# Reading the interface between a minibinder and ApaG

ApaG is a small bacterial protein, and the version targeted here comes from Alteromonadaceae. The site is made mostly of β-strands, bordered by loops and a short stretch of helix.

The target sequence: MDNVDVEVKIDIQVETGYLEQHSVEEEQQYAFYYSIRIENLSDMPLQILRRYWLITDGDGDTKEVEGEGVIGKQPRLGPNQHFEYTSSAVIPTEVGVMQGSYTLSDDQGQLYQAEIPAFRLAKPSALH

The starting binder, 92 residues long: MRKSPRIYPKNDYEDGGLVYLYDEDGDLIESLIVQLEDESDDLPLIKGVYIFEYDGKRVEIPANSIDEVFKTIEILAEEYGFDKEELQNAFV

Predicted structure:
Amino acid sequence: MDNVDVEVKIDIQVETGYLEQHSVEEEQQYAFYYSIRIENLSDMPLQILRRYWLITDGDGDTKEVEGEGVIGKQPRLGPNQHFEYTSSAVIPTEVGVMQGSYTLSDDQGQLYQAEIPAFRLAKPSALH
Amino acid sequence: MRKSPRIYPKNDYEDGGLVYLYDEDGDLIESLIVQLEDESDDLPLIKGVYIFEYDGKRVEIPANSIDEVFKTIEILAEEYGFDKEELQNAFV
């Protein structure tokens, strides 16, 4: 640990919303968008390499998604740079939770994990 | 050999969408025409090219919004035989 003098600091902000027009409620398909702003607060450049999502629906069933990049990109963020993107998830219940992580790489190939704090997906009428 | 990633948020698909399919070697296999109707005005406007893998192919969806991505996925499923759930999961 002390042999690496760089502390990785990533700020992640999430906004979500229900996509009524893309949901098929009679088939238990509830669509949501999520917008993420990722900011590199570290003193070194970091590249987003992979994403991991754990999605838990309202019945407690889980789905995992893992893949390279975010929306097909592997952004390289210098100190104090940010990247914003929006994507979506379809779940079989009106509410759910997403959480996960990004895998980041420094210029020397060292890997780091940035945790994505859990956030709720909820159809507006189900927020009660 | 290998195709360069498109620069985001450059957008050259104003007249309608094209979906690009590339093989494992990065060679273009096919361009699919996905003509979208009117845009949605209730969602965040997000310009980009959405890139994901499906059935061993790289799929590129140029889009102005998430609404257009959903509409494109629907057309890919209905007219070109893609599995809708797999496309949606790959997009997450």

All the structures and outcomes here come from computation, not from experiment.

In the starting model, the binder's first helix lies against ApaG's Leu19, His22 and the strand from Thr86 to Val90. Its second helix and C-terminus follow that strand and reach the target's Arg51, Trp53 and Val65. Substitutions are always in the binder, and each variant is compared with the parent sequence, meaning the best design so far.

## The helices and the C-terminus

Does combining p.Ile46Tyr, p.Phe70Asn, p.Lys71Ser and p.Phe91Asn sacrifice binding strength? In the binder, Ile46 touches target Thr86, Lys71 has no steady partner, and Phe70 nestles among target Leu19, His22, Ala31, Ser88 and Val90. Phe91 rests on target Ser87 and Ser88.

Yes, predicted strength falls sharply, and no reliable bound arrangement emerges. Replacing two interface rings with small polar amides is a likely cause, though the four changes cannot be separated.

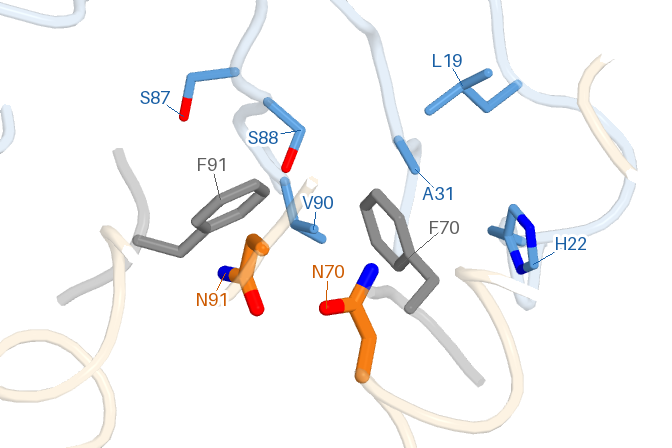
Substitutions p.Phe70Asn and p.Phe91Asn are overlaid on the parent pose near target Leu19, His22, Ser87 and Val90, with old side chains gray, new ones orange and target residues blue. Dashes in these pictures mark polar contacts in a single prediction; the description keeps to bonds found in a majority of the models.

Should we worry that p.Pro44Tyr with p.Gln88Val might wreck binding? The binder's Pro44 sits in a loop without a steady contact, while Gln88, in the second helix, leans on target Val90.

Yes, binding is predicted to worsen greatly, and the binder's placement becomes uncertain. Proline may shape the loop, and valine suits helices less well than glutamine, so either change could be responsible.

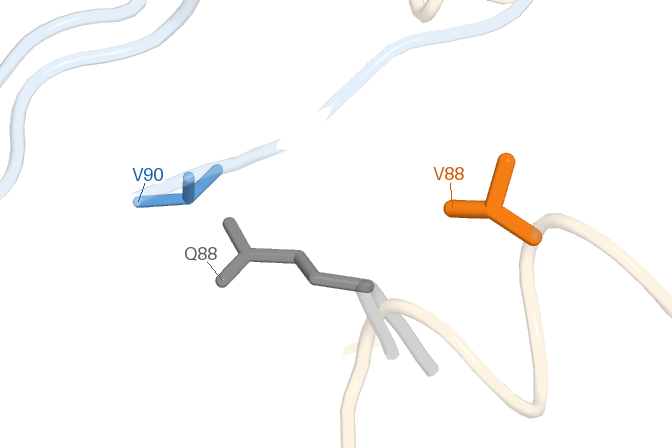
The p.Gln88Val substitution is overlaid on the parent pose beside target Val90.

Is the set of p.Tyr8Arg, p.Pro44Phe, p.Phe70Asn and p.Phe91Gln bad news for binding? Binder Tyr8 and Pro44 have no lasting partners, whereas the two phenylalanines cover target residues including Leu19, Ser87 and Val90.

Yes, the prediction is very bad news, with no convincing complex. Both variants that make these two rings polar fare poorly, which suggests that their packing matters without showing which matters more.

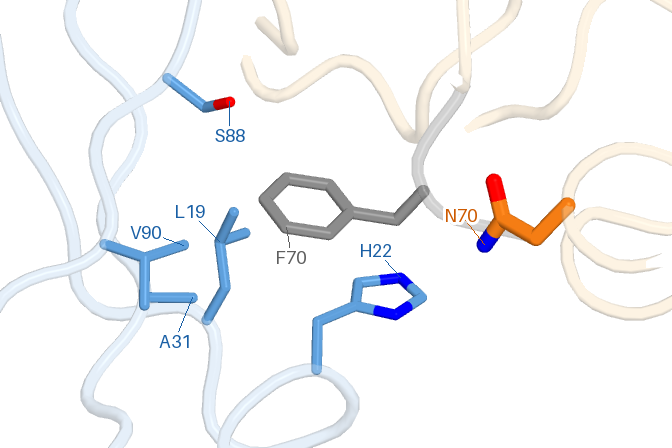
The p.Phe70Asn substitution is placed on the parent pose among target Leu19, His22, Ala31, Ser88 and Val90.

Is p.Asp67Ser an upgrade or a downgrade? Asp67, in the binder's first helix, lies against target His22 and hydrogen-bonds to it.

It is a predicted upgrade, and it joins the parent sequence. Ser67 only grazes that histidine, while binder Val92 gains a contact with target Ile55. A small neutral side chain may be easier to accommodate here than a carboxylate, which is costly to pull from water, but the contacts alone do not explain the gain.

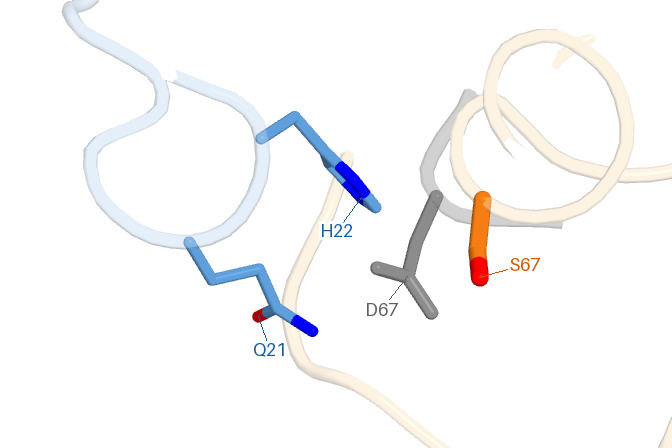
The p.Asp67Ser substitution appears with target Gln21 and His22.

Do p.Lys84Val, p.Phe91Asn and p.Val92Arg cost binding strength? Binder Lys84 hydrogen-bonds to target Gln29, and Phe91 has a backbone hydrogen bond with target Ser87. The terminal Val92 has one with target Arg51 and sits among Tyr34, Trp53, Ile55, Val65 and Ala89.

Yes, the computed cost is large, and the binder finds no dependable position. A charged arginine probably suits that hydrophobic pocket poorly, although the other changes may contribute.

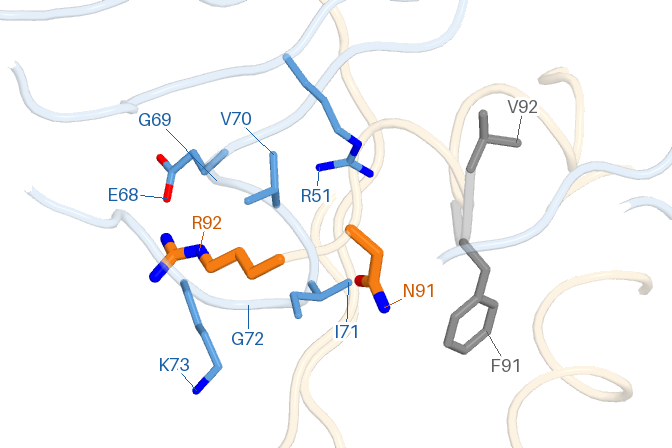
Substitutions p.Val92Arg and p.Phe91Asn are overlaid on the parent pose, with target Arg51 and Glu68 through Lys73 drawn.

## The first strand and the loop around binder position 46

Is there reason to fear p.Pro9Phe, p.Asp38Asn, p.Ile46Glu and p.Val92Met together? Binder Pro9 and Asp38 make no steady contacts, Ile46 touches target Thr86, and Val92 occupies the hydrophobic pocket.

No, they should enhance binding, according to the prediction, and all four are carried forward. Phe9 lies against target Gly72 and Lys73 and forms a backbone-to-backbone hydrogen bond with the glycine. Proline has no amide hydrogen to donate, so replacing it plausibly helps the strand pair up. Nearby, binder Arg6 gains a salt bridge to target Glu68, and binder Ile7 meets target Gly72.

Glu46 forms a salt bridge with target Lys73, and the longer Met92 reaches target Met98, while Asn38 stays unengaged. Packing is lost between binder Tyr50 and target Ile71, and between binder Asn89 and target Lys63. No single substitution can claim the net gain.

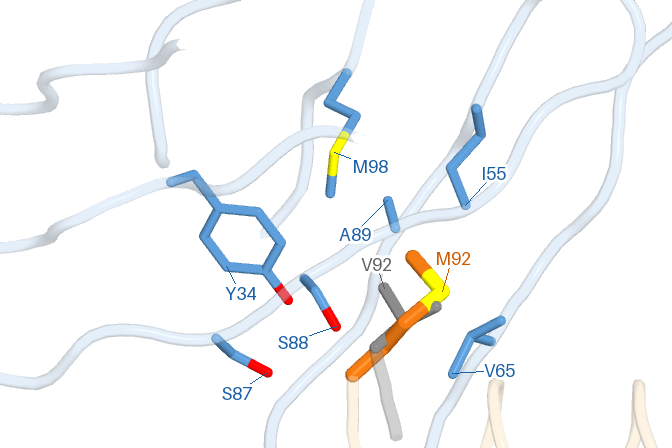
The p.Val92Met substitution is shown among target Tyr34, Ile55, Val65, Ala89 and Met98.

Would p.Ile7Tyr, p.Asp41Glu, p.Glu46Gln and p.Glu85Met be bad news? Binder Ile7 touches target Gly72, and Asp41 brushes target Gln21. Glu46 and Glu85 form salt bridges with target Lys73 and Lys63, respectively.

Yes, modelled binding is far worse, with no trustworthy pose. Removing the negative partners of both lysines is a reasonable explanation, though the bulky tyrosine could also interfere.

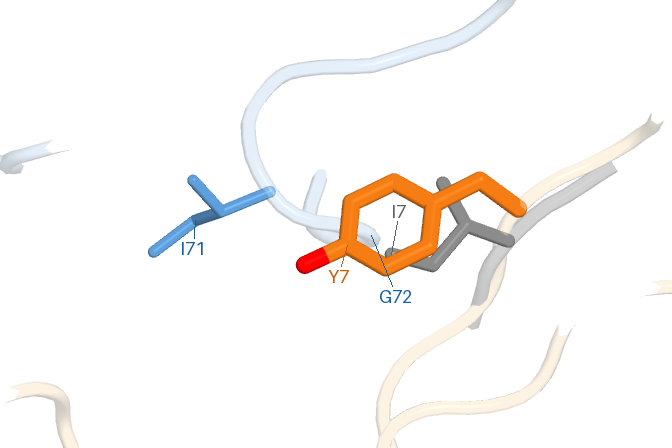
The p.Ile7Tyr substitution appears with target Ile71 and Gly72.

Is the variant carrying p.Arg6Met, p.Glu46Arg and p.Glu85Lys a step up or down? The original residues make salt bridges with target Glu68, Lys73 and Lys63, in that order.

It is a steep step down in predicted binding, and no clear complex forms. One charge is erased and two are reversed, probably setting positive side chains against the target's lysines.

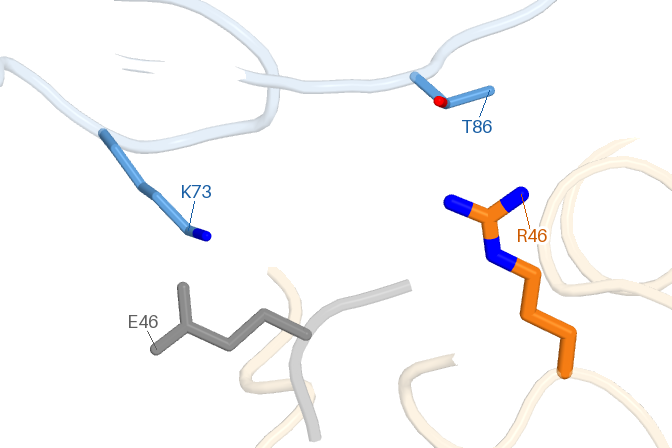
The p.Glu46Arg substitution is overlaid on the parent pose near target Lys73 and Thr86.

Does restoring proline with p.Phe9Pro, alongside p.Glu46Val, sacrifice strength? Binder Phe9 holds target Gly72 and Lys73, and Glu46 pairs with the same lysine.

Yes, much of the predicted strength goes. Pro9 has no steady contact, and Val46 settles against target Thr86. Binder Arg6 and Ile7 also lose their partners, suggesting that the first strand engages ApaG as a unit.

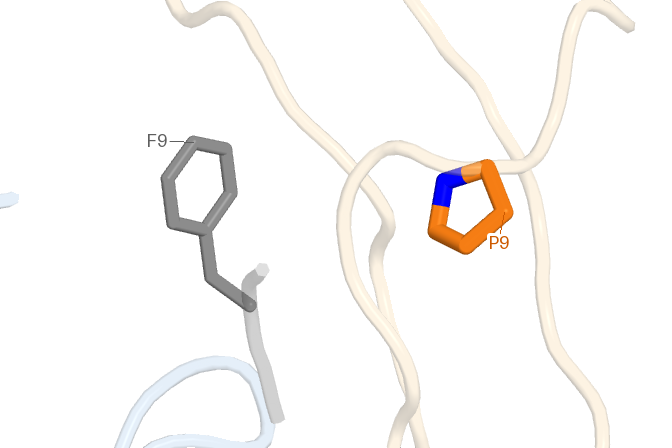
The p.Phe9Pro substitution is shown with the parent binder laid onto the new pose and no target residue close enough to draw.

Should p.Ile7Leu and p.Tyr8Phe make us nervous? On the binder's first strand, Ile7 rests against target Gly72, which Tyr8 only skims.

No, they seem to leave predicted binding about where it is, and the parent sequence stays. Leu7 touches target Ile71 as well as Gly72, and Phe8 remains marginal. Elsewhere, binder Lys84, Gln88 and Met92 lose contacts with target Gln29, Val90 and Trp53, respectively, so small gains and losses may cancel.

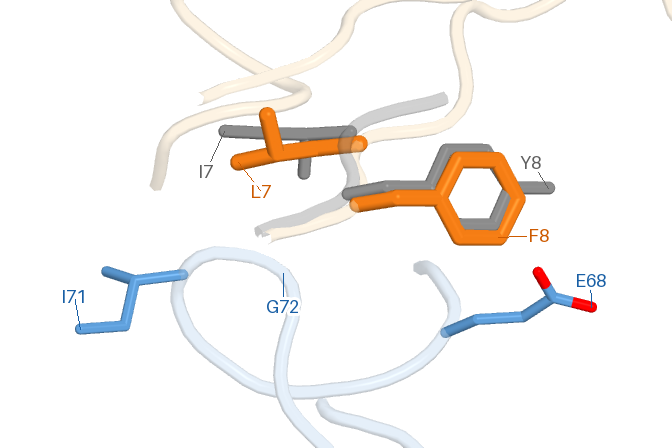
Substitutions p.Ile7Leu and p.Tyr8Phe appear with target Glu68, Ile71 and Gly72.

## Packing around ApaG's Tyr33 and Thr86

Is pairing p.Tyr8Phe with p.Leu43Val bad news? Binder Tyr8 hardly reaches target Gly72, while the loop residue Leu43 lies on target Tyr33.

No, the prediction is good news, and both enter the parent sequence. Phe8 still only skims the glycine, and Val43 keeps the tyrosine contact. Binder Leu45 now meets target Thr86, although binder Ile66 loses its packing against target Ser87. The shorter valine may let the loop settle closer, but it is never tested alone.

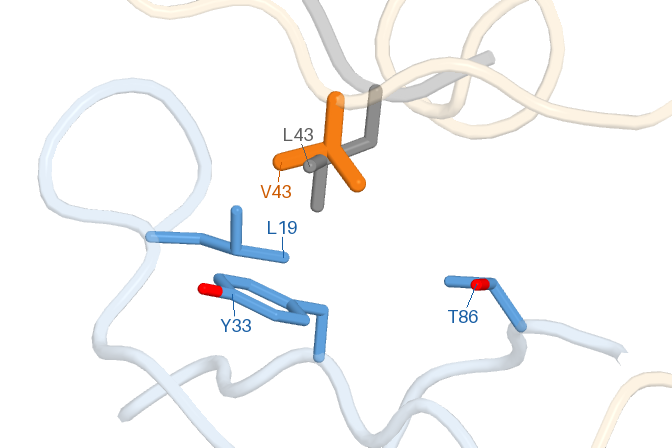
The p.Leu43Val substitution is shown with target Leu19, Tyr33 and Thr86.

Do p.Ile7Leu, p.Leu45Ile and p.Ile66Leu amount to an upgrade or a downgrade? In this parent, Ile7 touches target Ile71 and Leu45 touches target Thr86. Ile66, in the first helix, makes only glancing contact with target Leu19, His22 and Thr86 through Ser88.

They are a computed upgrade, and all three are kept. Leu7 spans target Ile71 and Gly72, Ile45 retains target Thr86, and Leu66 sits against target Ser87 and Ser88. Binder Asn89 adds a backbone hydrogen bond with target Arg51. Leucine and isoleucine differ only in branching, so the benefit probably comes from shape, perhaps helped by leucine's preference for helices.

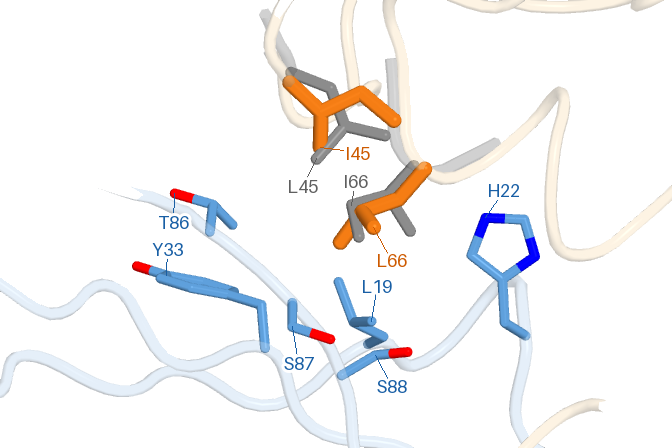
Substitutions p.Ile66Leu and p.Leu45Ile appear with target Leu19, His22, Tyr33 and Thr86 through Ser88.

## The margins of the interface

Do p.Pro5Ala, p.Tyr13Phe and p.Val49Thr give up binding strength? Pro5 and Tyr13 lie in binder loops and Val49 in its fourth strand, none in steady contact with ApaG.

Yes, the predicted loss is large, and the binder has no settled placement. Direct contacts do not account for this, so an effect on the binder's own structure is possible.

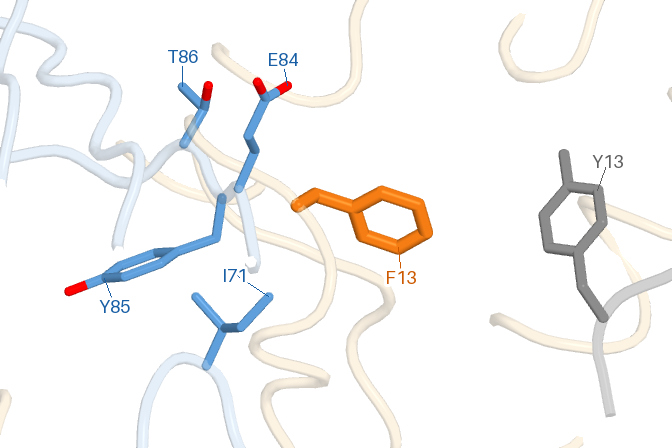
The p.Tyr13Phe substitution is overlaid on the parent pose, with target Ile71, Glu84, Tyr85 and Thr86 drawn.

Need we worry about p.Pro5Ala alone? This binder proline has no regular target partner and comes just before the first strand.

Yes, binding is again predicted to be far worse, without a credible pose. This change is enough to do the damage by itself, leaving its two earlier companions unjudged. Proline's rigid backbone may help aim the strand at ApaG.

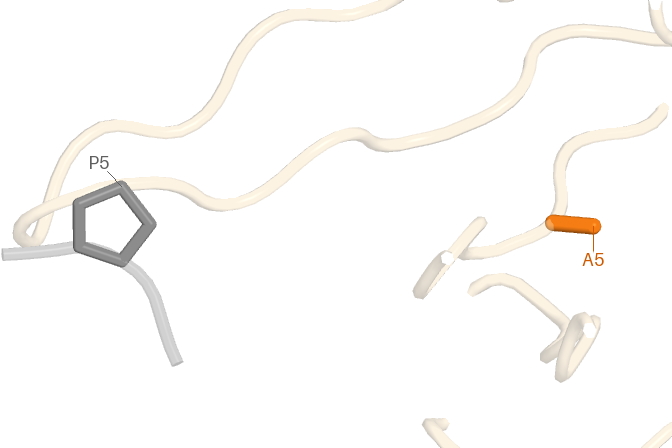
The p.Pro5Ala substitution is overlaid on the parent pose, with no target residue near enough to show.

Does p.Glu74Asp spell bad news? Glu74 belongs to the binder's first helix and has no consistent contact with the target.

No, the computed result is neither good nor bad, and the parent sequence is retained. Asp74 is equally unengaged, and shortening a side chain here while keeping its charge presumably disturbs little.

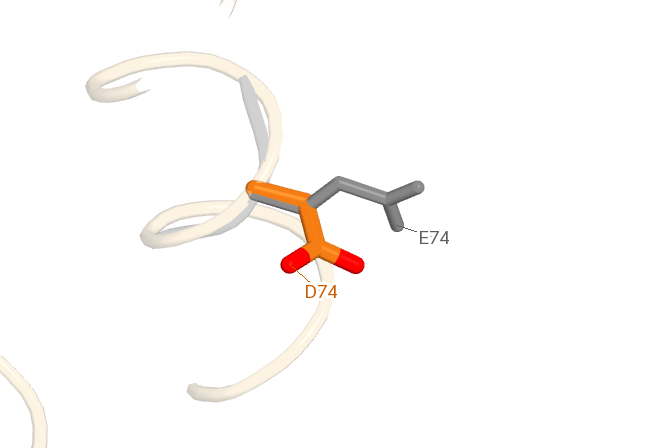
The p.Glu74Asp substitution is shown with no target residue within drawing range.

## Around ApaG's Lys73 and the hydrophobic pocket

Is returning to three starting residues, through p.Phe8Tyr, p.Glu46Ile and p.Met92Val, an upgrade or a downgrade? Binder Phe8 grazes target Gly72, and Glu46 pairs with target Lys73. Met92 fills the pocket and has backbone hydrogen bonds with target Tyr34, Arg51 and Trp53.

It is a severe predicted downgrade, with no well-defined complex. Losing the salt bridge and shortening the pocket residue are plausible causes. Since the starting design docks with these same residues, their effect seems to depend on the surrounding sequence.

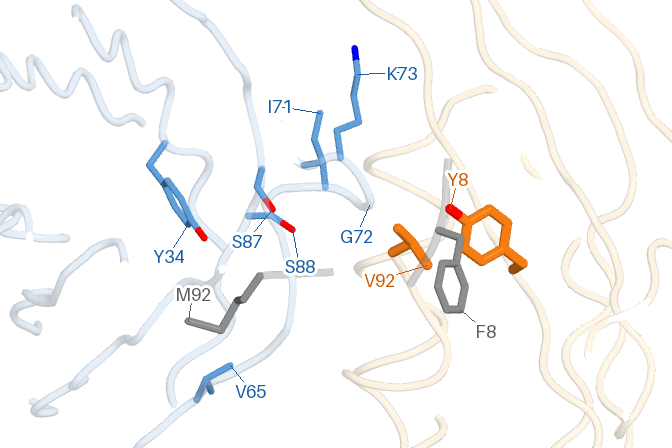
Substitutions p.Met92Val and p.Phe8Tyr are overlaid on the parent pose, with target residues including Tyr34, Val65, Gly72 and Lys73.

Do p.Pro44Val, p.Glu46Pro, p.Tyr50Arg and p.Phe91Trp sacrifice strength? Binder Pro44 and Tyr50 lightly touch target Thr86 and Ile71, respectively. Glu46 pairs with target Lys73, and Phe91 lies against target Ser87, sharing a backbone hydrogen bond with it.

Yes, modelled strength drops greatly. Trp91 contacts and hydrogen-bonds to target Ser87 and Ser88, Arg50 meets target Ile71, and binder Asn89 gains packing against target Lys63. However, Val44 and Pro46 have no steady partners, and binder Arg6 and Leu7 lose theirs. The added contacts apparently cannot repay the lost salt bridges and strand packing.

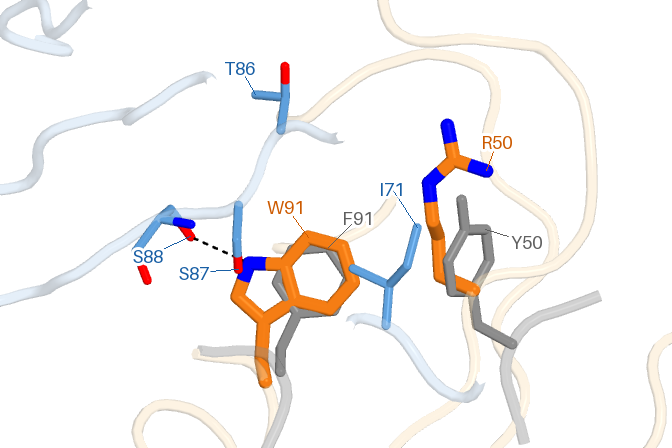
Substitutions p.Phe91Trp and p.Tyr50Arg appear with target Ile71, Thr86, Ser87 and Ser88.

## The whole interface

The best design is the variant that adds p.Ile7Leu, p.Leu45Ile and p.Ile66Leu, and its predicted binding is far better than that of the start. It also inherits p.Tyr8Phe, p.Pro9Phe, p.Asp38Asn, p.Leu43Val, p.Ile46Glu, p.Asp67Ser and p.Val92Met.

Its sequence: MRKSPRLFFKNDYEDGGLVYLYDEDGDLIESLIVQLENESDDVPIEKGVYIFEYDGKRVEIPANSLSEVFKTIEILAEEYGFDKEELQNAFM

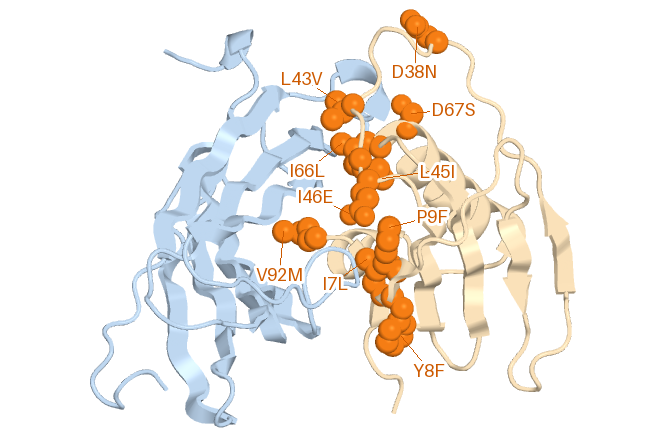
The final complex shows ApaG in pale blue and the binder in pale orange, with side chains that differ from the start as orange spheres.

The predictions favor a binder whose first strand lies along ApaG's Ile71 to Lys73 loop, with leucine at position 7, a backbone-bonding phenylalanine at 9 and proline retained at 5. They also favor complementary charges: binder Arg6, Glu46 and Glu85 opposite target Glu68, Lys73 and Lys63.

For packing, the preferred binder has aliphatic side chains at 43, 45 and 66, aromatic rings at 70 and 91, and methionine at 92 reaching into the hydrophobic pocket. Beside target His22, serine at 67 is preferred to aspartate, and it hydrogen-bonds to that histidine in the final model.

The changes to avoid, on these predictions, are making both rings polar, putting charge in the pocket, neutralizing or reversing the salt bridges, restoring proline at 9 and replacing Pro5 with alanine. Of these preferences, only those at 5 and 67 rest on single substitutions; the others are inferred from grouped changes and modelled contacts.